# Design review: a nanobody against Msil_0293

The target is Msil_0293, a UPF0102 family protein from Methylocella silvestris.

Target sequence: MRDADDRRAALWQGRMAERAAILALRLKRYAILERGYRIHGGEIDIIARRGDTIAFVEVKARPTMDGALQSITPQKRRRICRAARVWLASHPYAAAMTLRGDAVFVAPWRWPHHVAAAVELDFG

Starting nanobody (VHH): EVQLVESGGGLVQPGRSLTLSCAASGFSVSGSAAGWYRQAPGKQRELVAAIRGSRTRYADSVKGRFTISRDNAKNSIYLQMNSLRPEDTALYYCAASRYDSPETYWGQGTQVTVSS

In silico complex, binder last:
Amino acid sequence: MRDADDRRAALWQGRMAERAAILALRLKRYAILERGYRIHGGEIDIIARRGDTIAFVEVKARPTMDGALQSITPQKRRRICRAARVWLASHPYAAAMTLRGDAVFVAPWRWPHHVAAAVELDFG
Amino acid sequence: EVQLVESGGGLVQPGRSLTLSCAASGFSVSGSAAGWYRQAPGKQRELVAAIRGSRTRYADSVKGRFTISRDNAKNSIYLQMNSLRPEDTALYYCAASRYDSPETYWGQGTQVTVSS
């Protein structure tokens, strides 16, 4: 097994899942504010806005849409919240808006499944 | 030209109160989101309090002690800081954005120092 080729394929799949999630969000009239937002100790795949709502979105790639959707782990929730706090500190227009943690599930040959409020946010 | 001018900072003893003021010109605070942010030496800037319409949000560390308010007639935003603690020592900034724009205007900051 070639580790570089496997890593390259995984990066390609992640980029495709992100693009599909972004398309689905844009069709729901979300404006995409950030992609791949990373800080020390946290990350958010997509930050999007619609009206008075900011959605901090986790993209989850799946082999199929069959079966139960995975919940977001407590560790991932903490990383999302940490990144969200840093983002909000530099975007005052959003600080008192409605803030929501979402997931978008992506599988081959299926339309992305957007689940609003899939992540409980805690801003400290 | 849009300007935000903070005032009211200073040196105070723990347990005392201060009121910070942010006078806005070049836009109306009634149609904006506004907030107070602070940055202590060696730390990242953090949200202290925000106001948008009737909605407010506070950092947990200041809830119950600090109150943000808006006076549309004076085109100003205020931060009432009660029961001040040494950890509240920081440079405090006012920031604002119009509701329909992500463009953010920042003040230059006013220093608050809480020390014996």

The site centres on the target's helical residues L88, A89, P92, Y93 and A95, followed by loop residues A96 and M97 and strand residue L99. This largely nonpolar patch is bordered by target R49, D52 and the chain end, D122 to G124. Numbering is sequential along each chain and follows no antibody scheme.

All structures and binding outcomes here come from computation, not experiment. Each candidate is made from the baseline, the best design so far, and compared with it.

## 1. R55I, R57H and S97N

In the binder's CDR2, R55 hydrogen-bonds to the target backbone at A96, and R57 at A95 and M97. S97 in CDR3 rests against target Y93. With all three replaced, predicted affinity is much lower, and no reliable pose emerges. Losing the arginines' hydrogen bonds is a plausible cause.

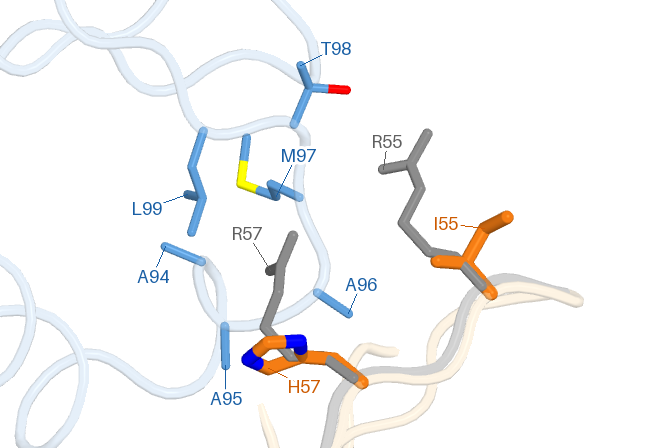
R55I and R57H overlaid on the baseline pose near target A95 to L99, with old side chains gray, new ones orange and target residues blue. These views use one predicted model apiece and draw its polar contacts as dashes; the description keeps to bonds found in a majority of the models.

## 2. T104S

This replacement removes a methyl group from a CDR3 residue lying against target P92. Predicted affinity is higher, and T104S enters the baseline. Serine keeps the contact, while binder R52 gains a hydrogen bond to the backbone of target Y93. The smaller side chain may let the binder settle more comfortably.

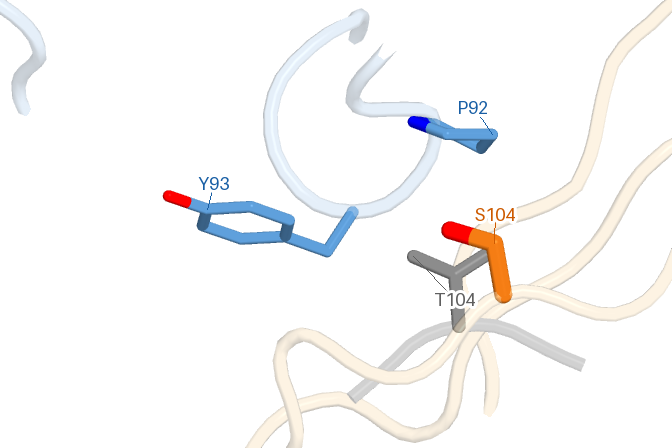
T104S beside target P92 and Y93.

## 3. A50E, A95L and P102H

Binder A50, A95 and P102 touch target A95, P92 and Y93, respectively. The candidate has far lower predicted affinity and cannot be placed with confidence. All three side chains grow, so crowding is possible.

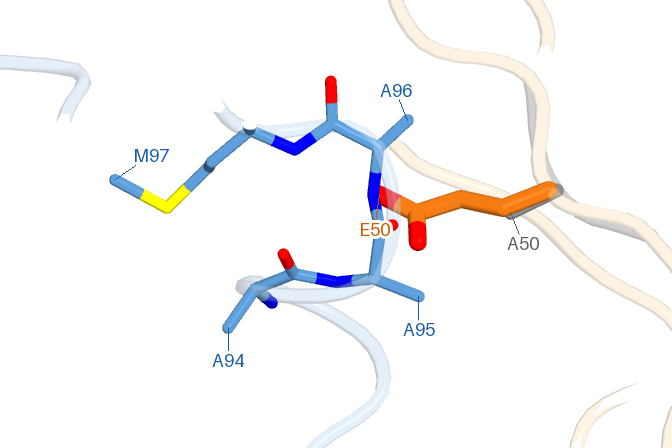
A50E overlaid on the baseline pose near target A94 to M97.

## 4. A33F, S97F and S101W

Binder A33 and S97 pack against target Y93, which S101 only grazes. Making all three aromatic gives much lower predicted affinity. The binding geometry is uncertain, but the space around the tyrosine may be too tight for these rings.

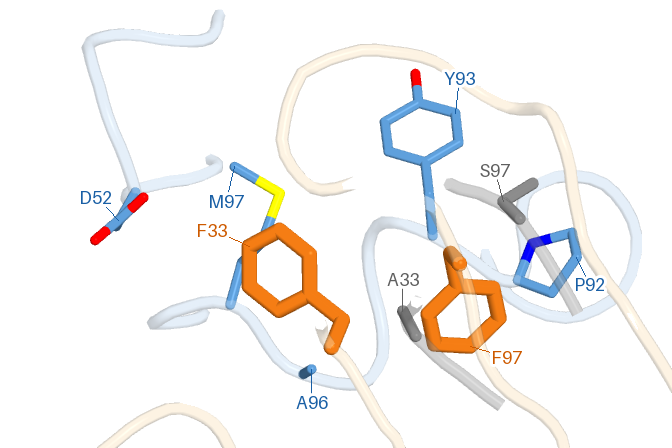
A33F and S97F near target P92, Y93 and M97.

## 5. R52H, A95V and S104R

Binder R52 forms a salt bridge with target D52 and bonds to the Y93 backbone, while binder A95 and S104 meet target P92. Predicted affinity falls sharply, with no dependable pose. Either the lost charge or extra bulk around the proline could contribute.

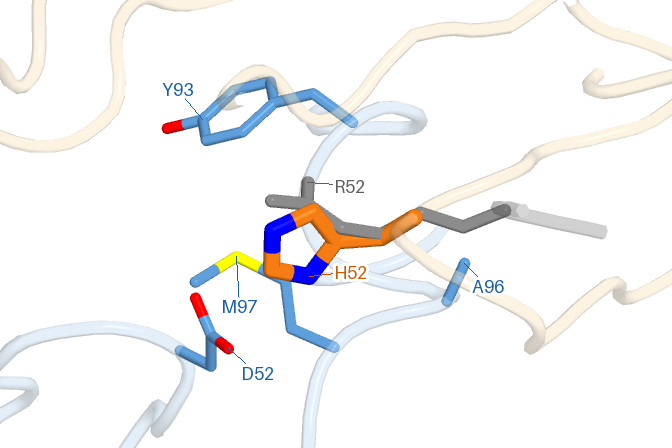
R52H among target D52, Y93, A96 and M97.

## 6. A33S, R57Q and S97R

Binder A33 and S97 contact target Y93, and R57 bonds to the target backbone. Here predicted affinity is far below the baseline, and placement is unreliable. Glutamine may not reach arginine's partners, or the long side chain at 97 may not fit.

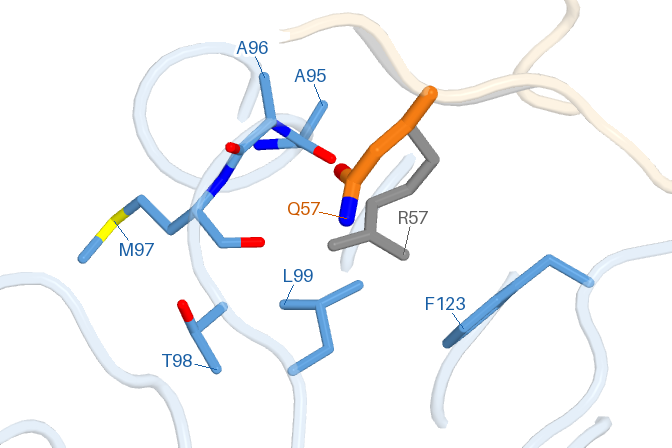
R57Q overlaid on the baseline pose near target A95, M97 and L99.

## 7. A33Y, A50Q and S104M

These replacements enlarge three small binder residues that touch target Y93, A95 and P92, respectively. The result is much lower predicted affinity. No convincing complex forms in the model, perhaps because the added volume holds the surfaces apart.

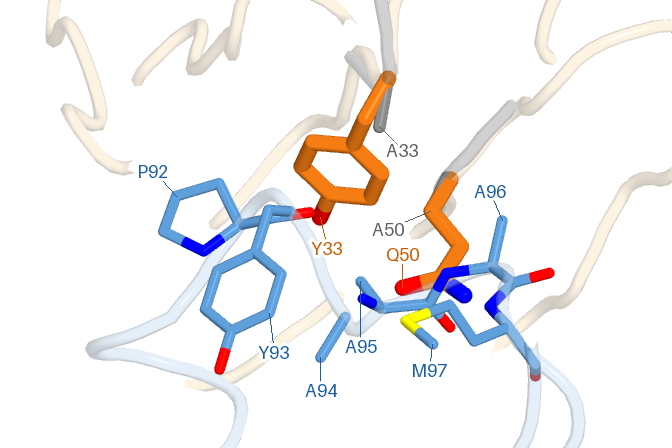
A50Q and A33Y overlaid on the baseline pose near target P92 to M97.

## 8. I51P

Binder I51 makes only marginal contact with target A96. Proline here lowers predicted affinity greatly and leaves the pose unresolved. Because proline restricts the backbone and lacks an amide hydrogen, it probably disturbs the shape of CDR2.

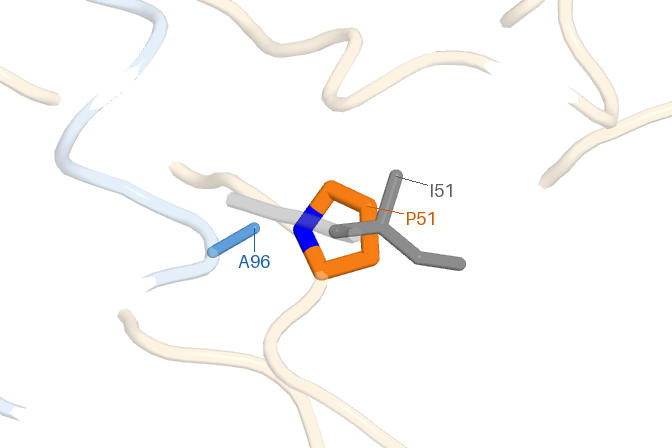
I51P beside target A96.

## 9. R55Y, S97V and S104I

In the current baseline, R55 pairs with target D52 and hydrogen-bonds to T98 and the A96 backbone. Binder S97 and S104 meet target Y93 and P92. Predicted affinity is far lower, without a trustworthy pose. Lost polar contacts and bulkier, branched replacements for the serines are both possible causes.

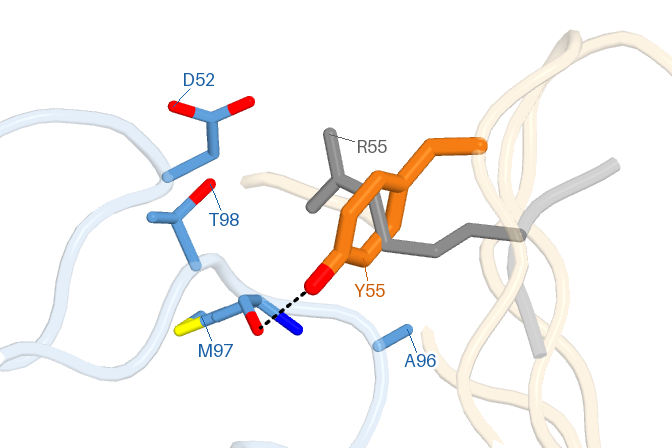
R55Y near target D52, A96 and T98.

## 10. R55K

Lysine retains the positive charge of the arginine that engages target D52, A96 and T98. Predicted affinity is about the same, and the baseline stands. K55 only brushes those partners. The hydrogen bond to target Y93's backbone passes from binder R52 to S97, and binder D100 approaches the like-charged target D52. R55's contacts thus appear dispensable or compensated.

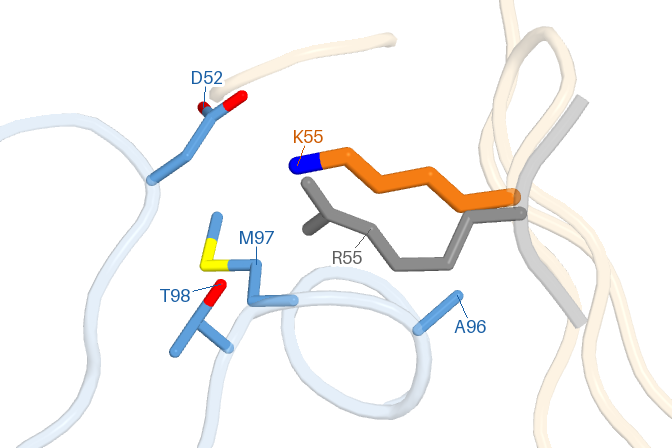
R55K near target D52, A96 and T98.

## 11. A33S, R55K and P102V

The same lysine replacement near target D52 now comes with changes at binder A33 and P102, both against target Y93. This candidate has higher predicted affinity, and all three replacements carry forward.

S33 and V102 keep the tyrosine contact, K55 skims target A96 and T98, and binder R52 loses its backbone hydrogen bond. Since R55K alone is neutral, the gain may come from a better fit around the tyrosine, though neither S33 nor V102 is tested separately.

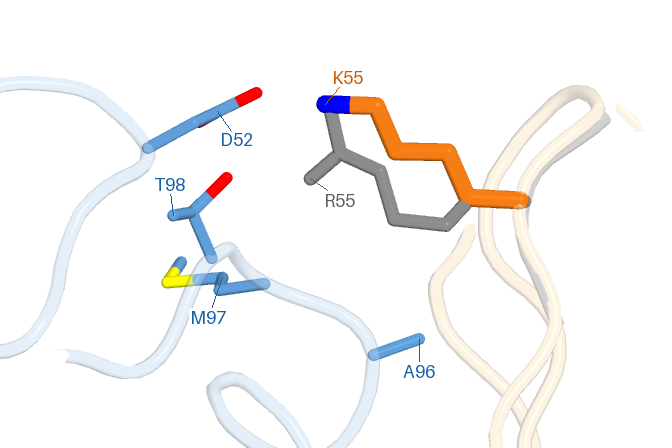
R55K beside target D52 and A96 to T98.

## 12. R57M, S101L and V102L

Binder R57 bonds to the backbone of target A95 and M97 and leans on L99. Binder V102 contacts target Y93, which S101 scarcely reaches. Predicted affinity is lower. The leucines leave those tyrosine contacts much as before, while methionine lies against target A96, L99 and F123. That nonpolar packing probably fails to repay the lost hydrogen bonds.

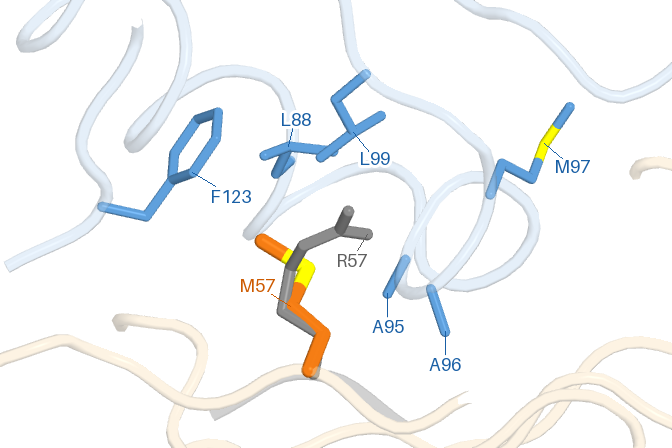
R57M near target A95, A96, M97, L99 and F123.

## 13. S33T, A34L and R98P

Binder S33 in CDR1 touches target Y93, whereas A34 and R98 have no consistent target contact. Predicted affinity rises, making this the baseline.

T33 touches the target only lightly, and L34 and P98 still make no steady contact. Elsewhere, binder L47 reaches target L88, K55 forms a salt bridge with target D52, and S61 gains a backbone-to-backbone hydrogen bond with target G124. Binder R52 loses its D52 bridge but also its proximity to the positive target R49, and binder A50 loses contact with target A96. The replacements may act indirectly by reshaping the loops, with no one of them clearly responsible.

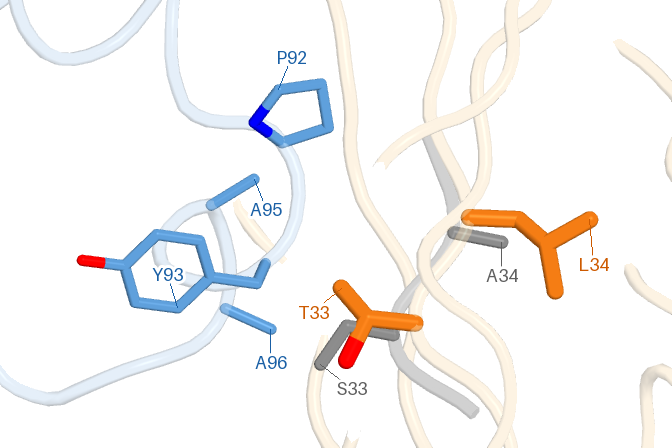
S33T and A34L with target P92, Y93, A95 and A96.

## 14. A50R, R57E and A95G

Binder A50 and R57 both engage target A95, while the binder's own A95 meets target P92. Predicted affinity drops steeply, and no pose is well supported. Glutamate cannot donate arginine's hydrogen bonds, although added bulk at 50 or lost packing at 95 could also matter.

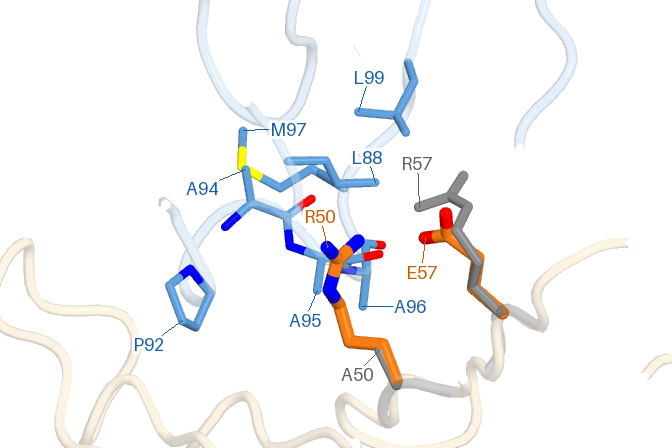
R57E and A50R overlaid on the baseline pose near target A95, M97 and L99.

## 15. R57V

This candidate changes only the arginine that bonds to the backbone of target A95 and M97. Its predicted affinity is lower. Valine packs against target A96 without those bonds, and binder L47 loses target L88. Binder R52 takes over the D52 salt bridge from K55, which now bonds to the target's A96 backbone. These adjustments apparently cannot make up for R57.

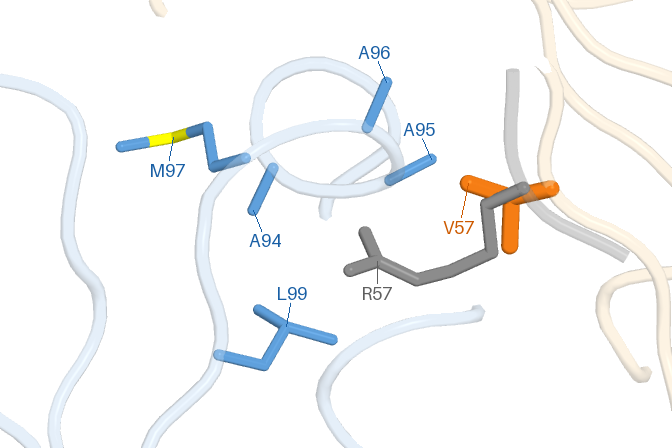
R57V near target A95, A96, M97 and L99.

## 16. I51F, K55N and R57Y

Binder I51 grazes target A96, K55 pairs with target D52, and R57 holds the target backbone. Much lower predicted affinity follows their replacement. Y57 contacts target A96, L99 and F123, while F51 and N55 hardly engage. Binder T33 gains packing on target A95, and R52 regains D52 while nearing R49. The loss likely reflects the missing R57 bonds together with lost contacts to target L88 and G124.

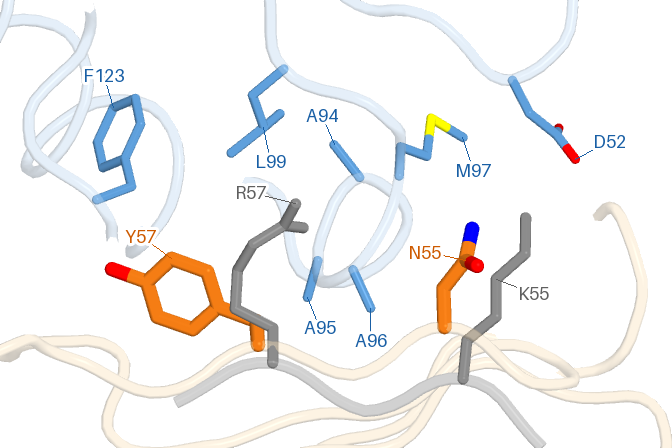
R57Y and K55N near target D52, A96, L99 and F123.

## 17. R52V, K55H and S97W

Binder R52 now just brushes target A96, K55 bridges to target D52, and S97 both packs against target Y93 and bonds to its backbone. Predicted affinity is far lower, with no clear binding geometry. Tryptophan may be too large, and mostly neutral histidine is a poor salt-bridge partner.

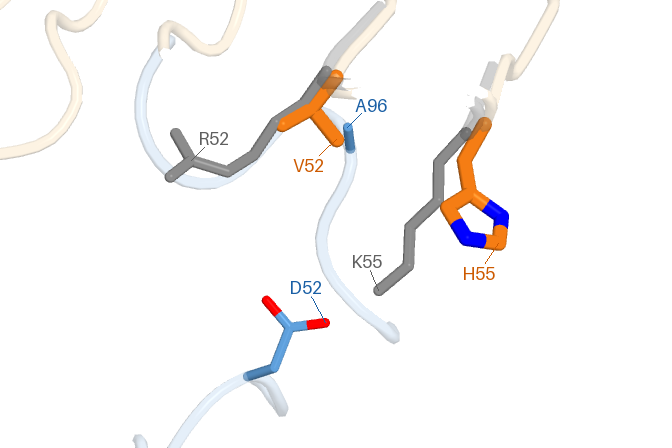
K55H and R52V overlaid on the baseline pose near target D52 and A96.

## 18. R52N

Asparagine replaces an arginine with only a glancing contact to target A96. Predicted affinity is essentially unchanged, so the baseline keeps R52. N52 makes the same faint contact, suggesting that charge here adds little in this background.

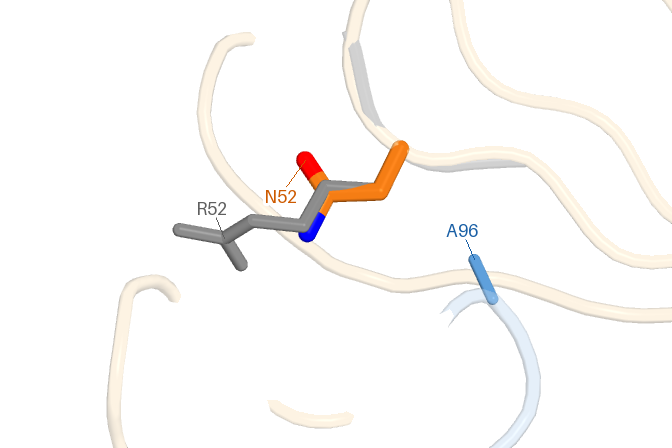
R52N beside target A96.

## 19. R52L, R57V and V102W

Binder R52 lies near target A96, R57 bonds to the target backbone, and V102 rests on target Y93. The combination has much lower predicted affinity and no credible pose. R57V alone costs less, so the other replacements probably add to the loss, perhaps through tryptophan's bulk.

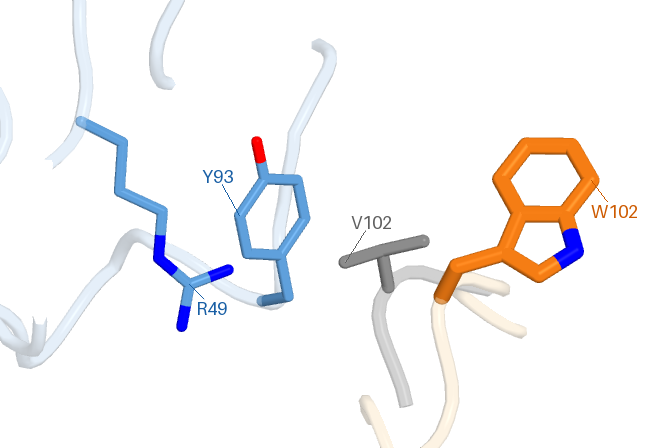
V102W overlaid on the baseline pose near target R49 and Y93.

## The final design and what the target wants

Candidate 13 is the best overall, with far higher predicted affinity than the start. It carries A33T, A34L, R55K, R98P, P102V and T104S.

Final sequence: EVQLVESGGGLVQPGRSLTLSCAASGFSVSGSTLGWYRQAPGKQRELVAAIRGSKTRYADSVKGRFTISRDNAKNSIYLQMNSLRPEDTALYYCAASPYDSVESYWGQGTQVTVSS

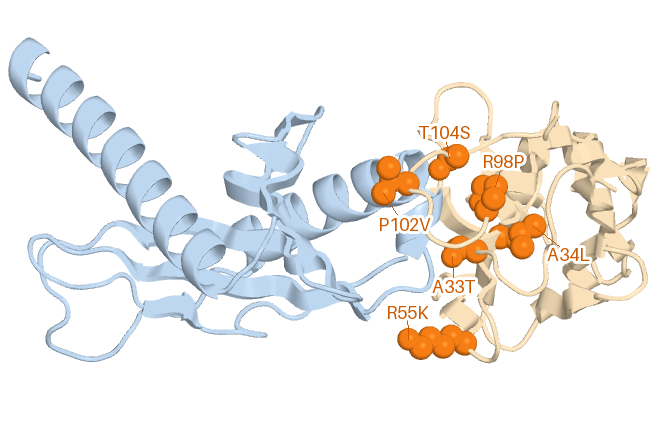
The final complex, with the target pale blue, the binder pale orange and side chains that differ from the start as orange spheres.

The predictions favor a close fit around target P92 and Y93. Binder Y37 and W106 supply aromatic packing against the proline, alongside small A95 and S104, while compact S97 and V102 meet the tyrosine. Nonpolar binder L47 and A50 cover target A95, and the backbone of binder S61 holds the target's chain end. The framework contacts themselves remain untested, and T33, L34 and P98 are supported only as a set.

In CDR2, the predictions favor arginine at 57, whose long side chain donates hydrogen bonds to the target backbone. Either lysine or arginine suits position 55 near target D52, and position 52 tolerates asparagine. They disfavor proline at 51 and trading R57's bonds for nonpolar packing. Bulky residues at binder 33, 50, 95, 97 and 104 also look best avoided, although that evidence comes entirely from combined replacements.